# Side-chain changes in a minibinder against a type I restriction enzyme R protein domain

The target is the type I restriction enzyme R protein N-terminal domain-containing protein from Flavobacteriales.

Target sequence: MIKLNFPDFKFNIKNKDNKPHIFDILRKKLILLTPEEWVRQHVINFLISSNIPKNHIAVEKKIIINKMTKRFDLVVHNRNGNILLLVECKAPNVKIDQKVFDQTSIYNQHLKSKYLMITNGLNHFYFKVDDKAKTYNFVKNFPLK

Starting design, a 64-residue minibinder: MEEERDMLIWQINSSKNFIEFLMEEMEEVDDGIGSVGLSKEELREMIEEAEKTLKRAEKKLKEL

Folding the sequences together gives this model.
Amino acid sequence: MIKLNFPDFKFNIKNKDNKPHIFDILRKKLILLTPEEWVRQHVINFLISSNIPKNHIAVEKKIIINKMTKRFDLVVHNRNGNILLLVECKAPNVKIDQKVFDQTSIYNQHLKSKYLMITNGLNHFYFKVDDKAKTYNFVKNFPLK
Amino acid sequence: MEEERDMLIWQINSSKNFIEFLMEEMEEVDDGIGSVGLSKEELREMIEEAEKTLKRAEKKLKEL
């Protein structure tokens, strides 16, 4: 697997049915190791290493928006159960462009997340939602501590 | 109509902020401190795309 722009984490990788699988510590099962899953697993470990409780992180969460079901790669909640951070993961060879931000902003107008993160594992974009100014403010560093 | 106007306002404001962010990142790459991990050429391409998106959104808002 390609080296990502994250700290080195230790993963439990096993072959199953002649294909690599990675253990997901949140879903507690082996998952087929695809390039996008490699990115998602790095984000999960990064969030945990940033002192986010495991039970505040939902993986591939389905949310109903305008009577349609949308799936988000990772959702981080605060202790009140509100959405604090939405994460979109892409495979490393996928270029992150304006369309990804625009799509995420449309969904977030209904979800009211405080922060957003979009990553392909090599390039990370973080932004803070400013409802008063009706805008997204891009920040250089991960906004949660 | 008001929903589309609101979405265009969000897109315009955010595109302006994104362009400003990318320009700051380009200066940091020149100084050897790039936080996003993109090359100068990749940042230019993103700025050009964001500028097109901004102009398109502004035109649509005028037509409303």

All structures and outcomes here are computed rather than measured, so every statement about binding is a prediction from a modeled interface.

1. Given M7E/S14D, predicted binding drops sharply. Both changes lie in the binder's first helix, where Met7 only grazes target Ile106 and Gln109, while Ser14 hydrogen-bonds to the target strand at Thr135 and Tyr136. The variant cannot be placed reliably on the target. An aspartate may be costly to bury so close to target Asp102, though Glu7 could also contribute. The starting design remains the best design so far.

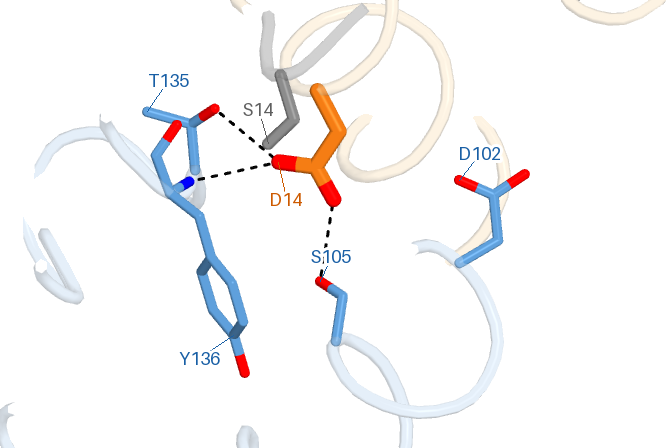
Close-up of S14D with target Asp102, Ser105, Thr135 and Tyr136, showing the old side chain in gray, the new one in orange and target residues in blue. In every panel, a dashed line is a polar contact in that particular model; a bond that most other predictions lack is treated as absent in the text.

2. The E25Q variant, set against the best design so far, is predicted to be a roughly equivalent binder. Glu25, in the first helix, just brushes target Lys140, and Gln25 finds no lasting partner. Binder Val36 also loses touch with target Phe125. The negative charge at position 25 seems to contribute little, and the change is not kept.

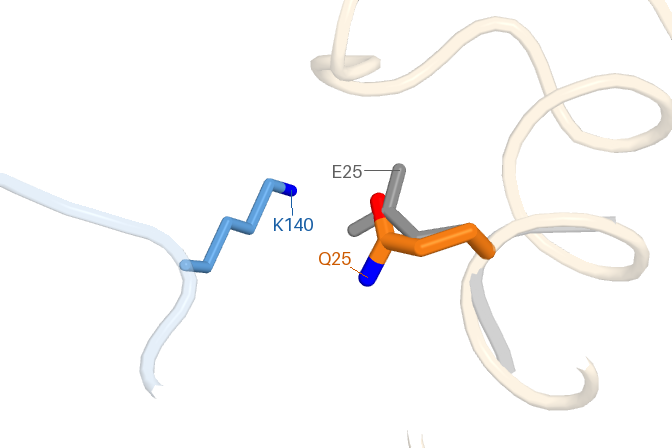
Close-up of E25Q with target Lys140.

3. Once F18N/L38V is made, the binder is expected to grip the target far more loosely. Phe18, midway along the first helix, sits against target Gln98, Phe101, Phe125 and Phe138, and Leu38, in the loop between the helices, rests on target Asn123. No dependable bound structure emerges for the variant. A small polar amide is probably a poor match for that cluster of aromatic rings, although the shorter Val38 may share the blame. Both changes are dropped.

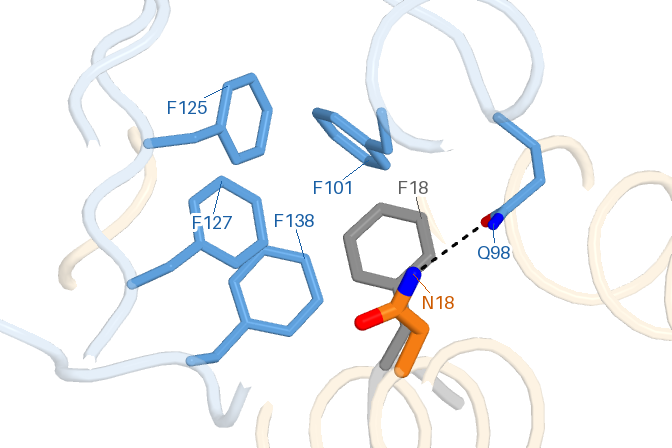
Close-up of F18N with target Gln98, Phe101, Phe125, Phe127 and Phe138.

4. W10T/S14L lowers predicted affinity. In the first helix, Trp10 spreads across target Val129, Asp131, Lys134, Thr135 and Tyr136, whereas Thr10 reaches only Tyr136. Leu14 gives up the serine's hydrogen bonds for contact with target Phe101, Asp102, Phe127, Tyr136 and Phe138, and binder Asn13 loses its backbone bond to target Thr135. The added greasy contact may not repay the lost bonds along the strand, but the two changes cannot be judged separately. Neither is kept.

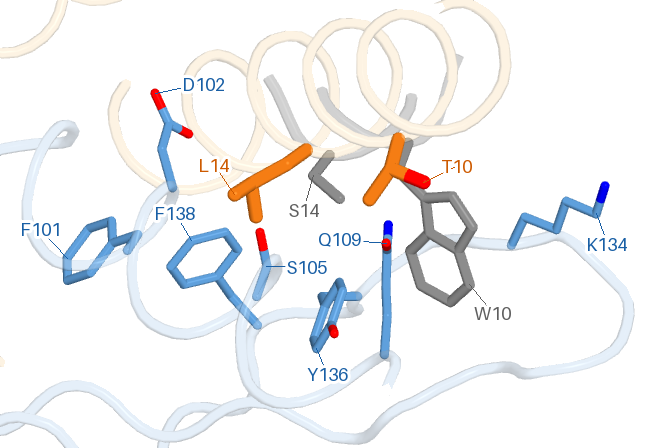
Close-up of W10T/S14L with target Phe101, Asp102, Ser105, Gln109, Lys134, Tyr136 and Phe138.

5. With I9T, modeled binding stays about level. Ile9, in the first helix, leans on target Lys134, and Thr9 does the same. Both side chains branch at the beta carbon, and this contact apparently does not need the larger, more hydrophobic one. The design keeps Ile9.

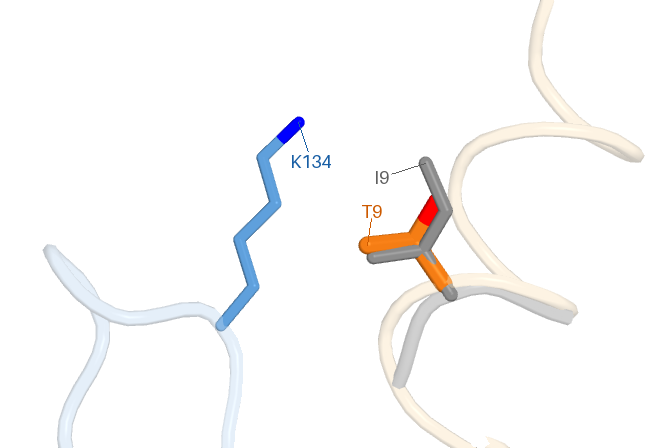
Close-up of I9T with target Lys134.

6. The L38V/E49W variant is a weaker predicted binder than the best design so far. Val38 preserves the loop's contact with target Asn123. In the second helix, Glu49 has no regular partner, while Trp49 reaches target Gln98. Target Phe101 now touches binder Ser14 and no longer binder Phe18, so the bulky indole may be shifting the central fit, though the valine could matter too. Neither change is retained.

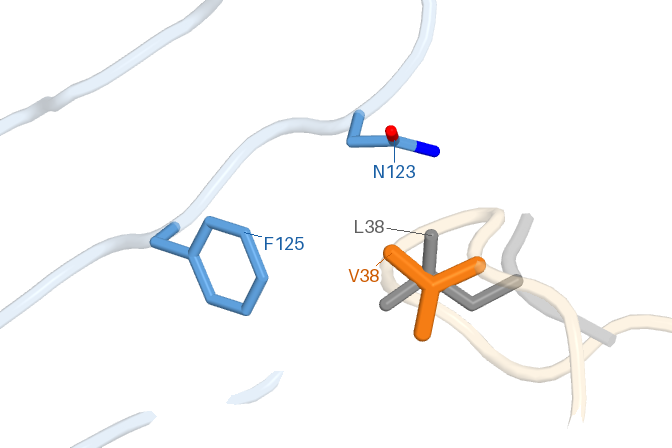
Close-up of L38V with target Asn123 and Phe125.

7. Once V36T is made, the binder is predicted to hold the target more tightly. Val36, in the loop, touches target Phe125 and bonds through its backbone to target Asn123. Thr36 instead forms a backbone-to-backbone hydrogen bond with target His124. Binder Ser35 gains a bond to the backbone of target Lys140, and binder Leu38 reaches Phe125, while binder Gln11 and Thr53 lose target Asp102 and Gln98, respectively. Threonine has valine's shape with a hydroxyl replacing one methyl, which seems to let the loop settle better along the strand. This becomes the best design so far.

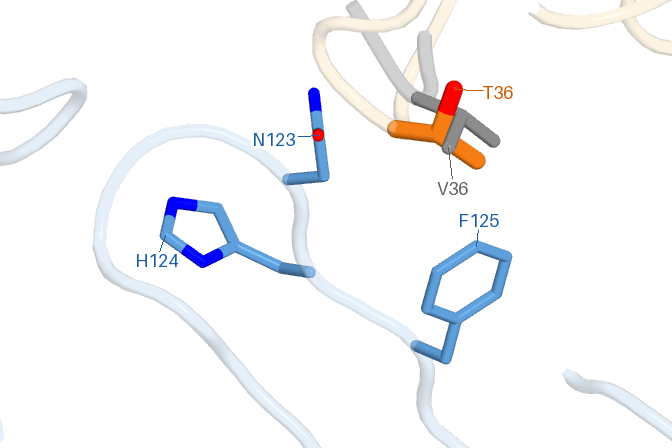
Close-up of V36T with target Asn123, His124 and Phe125.

8. T36H reduces the computed affinity. His36 keeps the backbone bond to target His124, so that bond alone cannot explain the benefit of threonine. Binder Glu25 and Ser35 pick up contacts with target Lys140 and Asn141, respectively, but binder Phe21 comes away from target Phe125. The larger ring may disturb the packing around that phenylalanine. Thr36 stays.

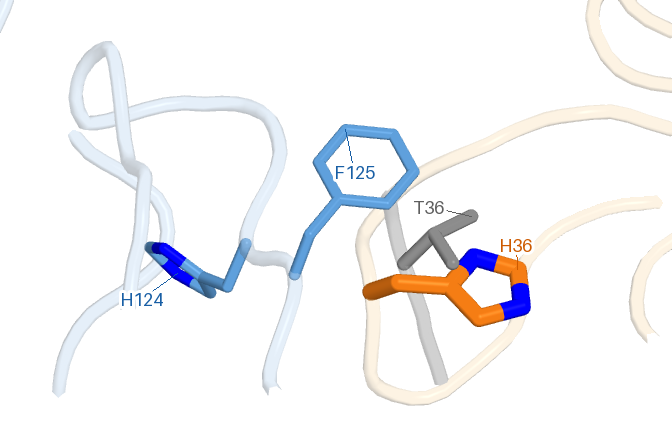
Close-up of T36H with target His124 and Phe125.

9. Predicted binding, given I33L, is essentially unchanged. This loop residue hydrogen-bonds to target Lys140 through its backbone, whether it is isoleucine or leucine. A main-chain contact can plausibly survive a swap between such similar side chains. Ile33 is retained.

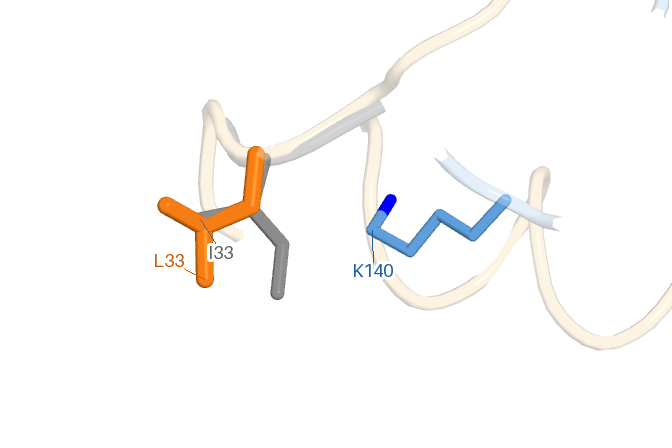
Close-up of I33L with target Lys140.

10. The I9K variant is modeled as about equal to the best design so far. Lys9 lets go of target Lys134, as might be expected of like charges. Binder Asp6 also loses its salt bridge to Lys134, and binder Asn13 its bonds to the backbone of target Ala133 and Lys134. Since these losses cost so little, this edge of the interface appears forgiving. The change is not adopted.

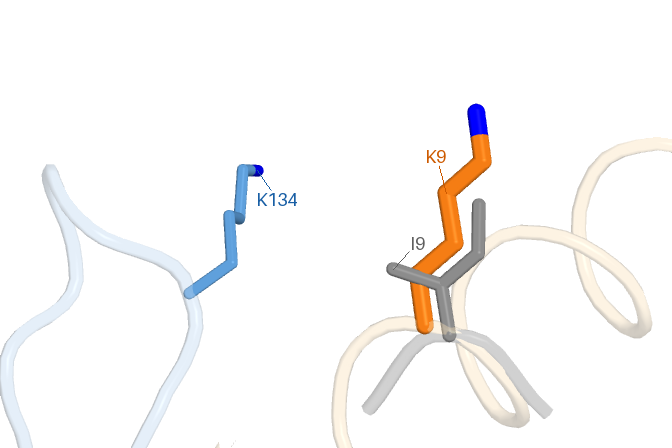
Close-up of I9K with target Lys134.

11. With A50L in place, the binder is expected to grip the target more loosely. Ala50, in the second helix, has only fleeting contact with target Gln98, whereas Leu50 presses against it. Binder Ser15 and Phe18 both lose their contacts with that glutamine, and binder Ser35 loses its bond to target Lys140. Although binder Ser14 gains target Phe101, the leucine seems to crowd out more useful interactions than it adds. Ala50 stays.

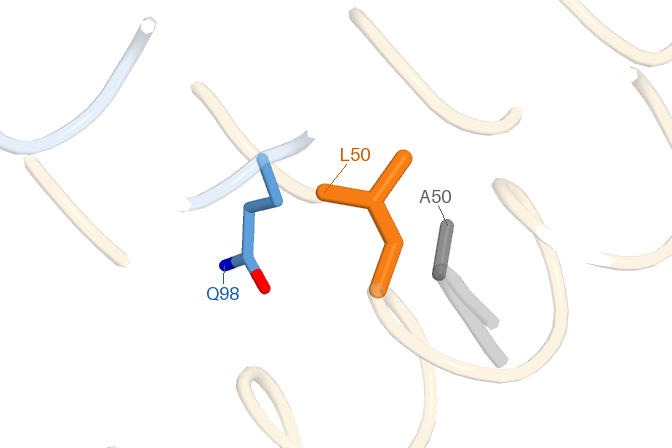
Close-up of A50L with target Gln98.

12. L38Y/E45W lowers the modeled affinity. Tyr38 maintains the leucine's contacts with target Asn123 and Phe125 and adds hydrogen bonds to Asn123 and the backbone of target Ile96. In the second helix, Trp45 lies against target Lys95 and Asp97 but cannot make the salt bridge that Glu45 forms with Lys95. Losing that charge pair, or accommodating two large rings, may outweigh the new bonds. Both changes are discarded.

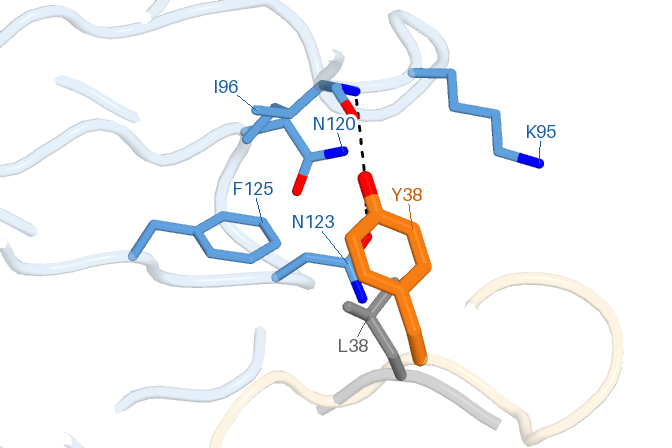
Close-up of L38Y with target Lys95, Ile96, Asn120, Asn123 and Phe125.

13. Given E28Y/G37T, computed binding falls steeply. Glu28, late in the first helix, forms a salt bridge with target Lys140, while Tyr28 makes no persistent contact. Thr37 keeps the glycine's backbone bond to target Asn123 and adds a side-chain bond, but binder Ser35 and Thr36 lose their bonds to target Lys140 and His124. Glycine may permit a loop shape that threonine resists, though this effect cannot be separated from the missing salt bridge. Neither change is kept.

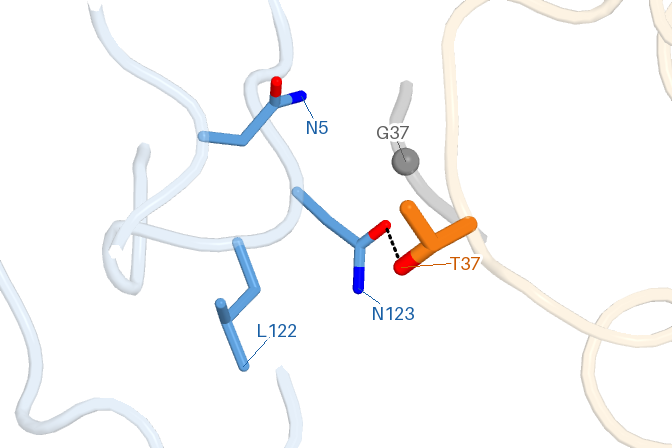
Close-up of G37T with target Asn5, Leu122 and Asn123.

14. The Q11L/S35D variant is predicted to bind more weakly than the best design so far. Gln11, in the first helix, only skims target Gln98 and Asp102 in this design, and Leu11 sets a nonpolar side chain against the charged Asp102. In the loop, Asp35 still touches target Lys140, but lacks the serine's bond to its backbone and forms no salt bridge in exchange. Either change could explain the decline, and neither is carried forward.

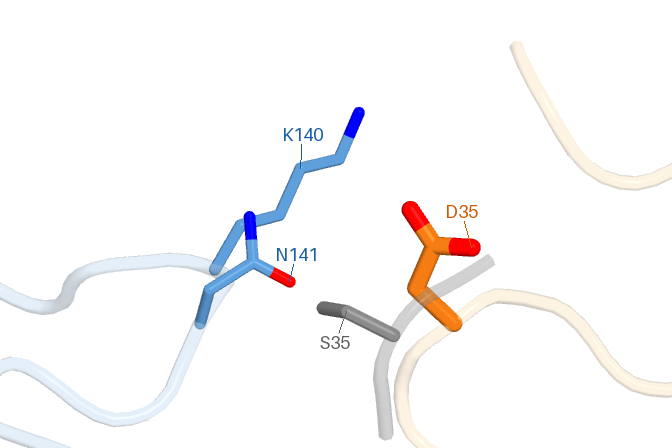
Close-up of S35D with target Lys140 and Asn141.

15. Once F18H/T36E is made, the predicted grip is far looser. Phe18 had been nestled against target Gln98, Phe101 and Phe138, and Thr36 bonded to the backbone of target His124, but the variant yields no trustworthy complex. As with asparagine, a polar side chain at position 18 may suit the aromatic patch poorly. Glu36 is also suspect, since enlarging that residue to histidine was unfavorable by itself. Both changes are dropped.

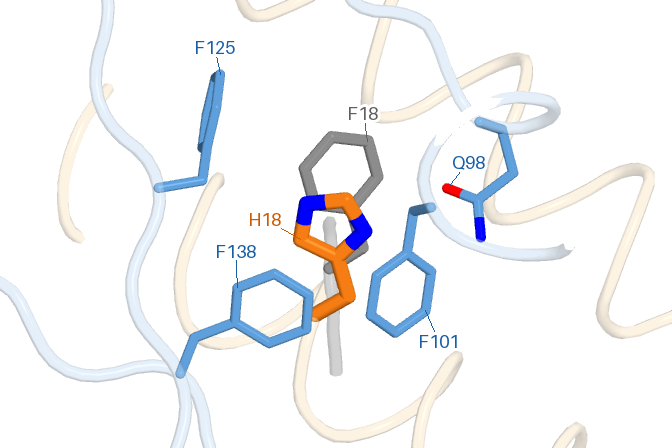
Close-up of F18H with target Gln98, Phe101, Phe125 and Phe138.

16. W10N/F18L raises predicted affinity. Asn10 gives up the tryptophan's contacts with target Val129 and Tyr136, stays against Lys134 and Thr135, and hydrogen-bonds to the backbone of Ala133. Binder Asn13 loses its bonds to Ala133 and Lys134, and binder Asp6 its salt bridge. Leu18 meets target Gln98, Phe101 and Phe138 just as phenylalanine did, and binder Thr53 regains Gln98. Position 18 thus appears to need a nonpolar side chain, but not necessarily a ring. The credit belongs to the pair, and this becomes the best design so far.

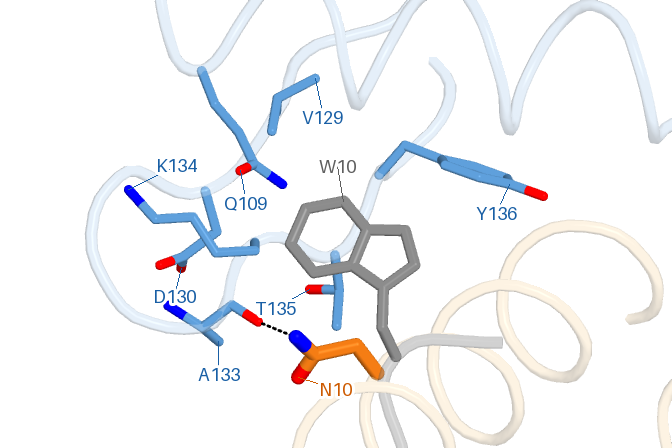
Close-up of W10N with target Gln109, Val129, Asp130, Ala133, Lys134, Thr135 and Tyr136.

17. With N10W/M46L, modeled binding drops. Trp10 recovers its broad footprint on the target but forfeits the asparagine's bond to Ala133. In the second helix, Met46 rests on target Phe125, whereas Leu46 touches target Asp97 instead. Binder Asn17, Leu18 and Ser35 lose contacts with target Tyr136, Gln98 and Lys140, respectively. Methionine's longer, flexible chain may be what reaches Phe125, so this result does not by itself show that Asn10 beats tryptophan. Neither change is kept.

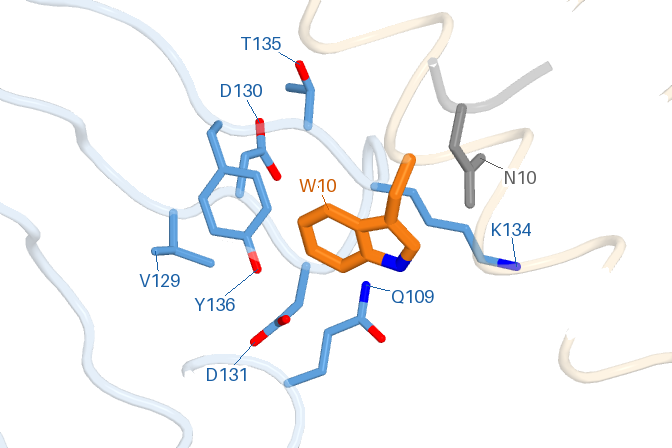
Close-up of N10W with target Gln109, Val129, Asp130, Asp131, Lys134, Thr135 and Tyr136.

18. The E49Q variant is expected to bind about as well as the best design so far. Neither glutamate nor glutamine at this second-helix position makes lasting contact with the target, which probably explains why removing the charge matters so little. Glu49 stays.

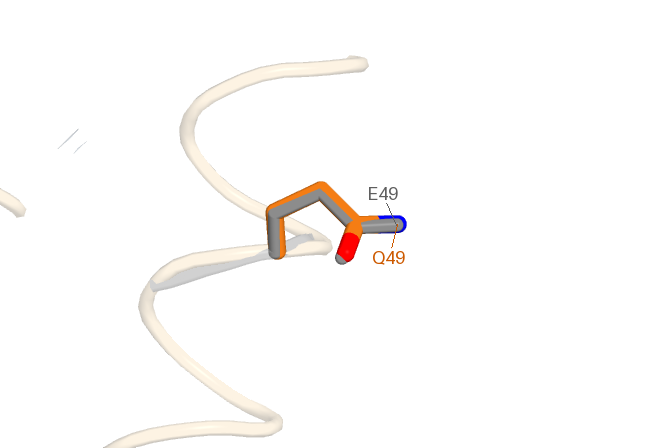
Close-up of E49Q, with no target residue near enough to be drawn.

The best design overall is variant 16, which combines W10N/F18L with the earlier V36T. It is predicted to bind far better than the starting design, and its interface is modeled with confidence.

Final sequence: MEEERDMLINQINSSKNLIEFLMEEMEEVDDGIGSTGLSKEELREMIEEAEKTLKRAEKKLKEL

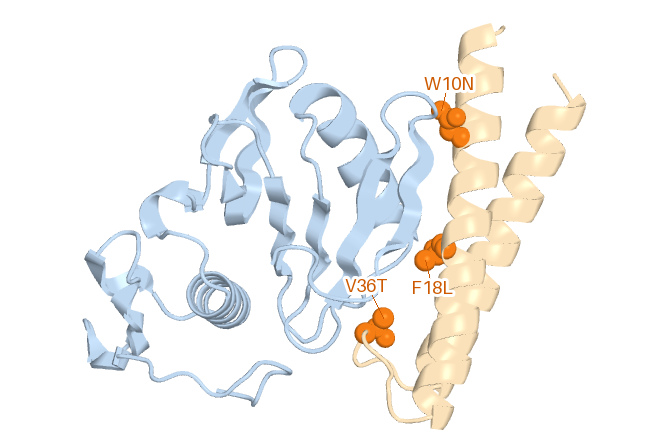
The whole final complex, with the target in pale blue, the binder in pale orange and the side chains that differ from the start as orange spheres.

On this target, the predictions favor nonpolar side chains over the patch formed by target Phe101, Phe125 and Phe138, supplied by binder Leu18, Phe21, Leu38 and Met46. Leucine or phenylalanine serves at position 18, while both variants with a polar residue there fare very poorly, each alongside a second change. Along the target strand and adjoining loop from Ala133 to Asn137, the favored design uses small polar residues, with binder Asn10, Ser14 and Asn17 hydrogen-bonding to the target's backbone.

In the binder's loop, the predictions favor compact residues: Ser35 beside target Lys140, Thr36 against His124 and Gly37 at Asn123. Threonine at position 36 is the only improvement traced to a single change. Around the rim, the favored design keeps binder Glu28 and Glu45 paired with target Lys140 and Lys95, and binder Gln11 and Ser15 bonded to target Asp102 and Gln98. Binder positions 9, 25, 33 and 49 tolerate the modest changes tried.

The predictions disfavor extra bulk at position 36 and at position 50, near target Gln98. With less certainty, because the changes came in pairs, they also argue against replacing Ser14 or Gly37, putting tryptophan at position 49, or trading the rim's salt bridges for aromatic rings. A new contact is no guarantee of better predicted binding here, especially when it displaces the contacts of neighboring residues.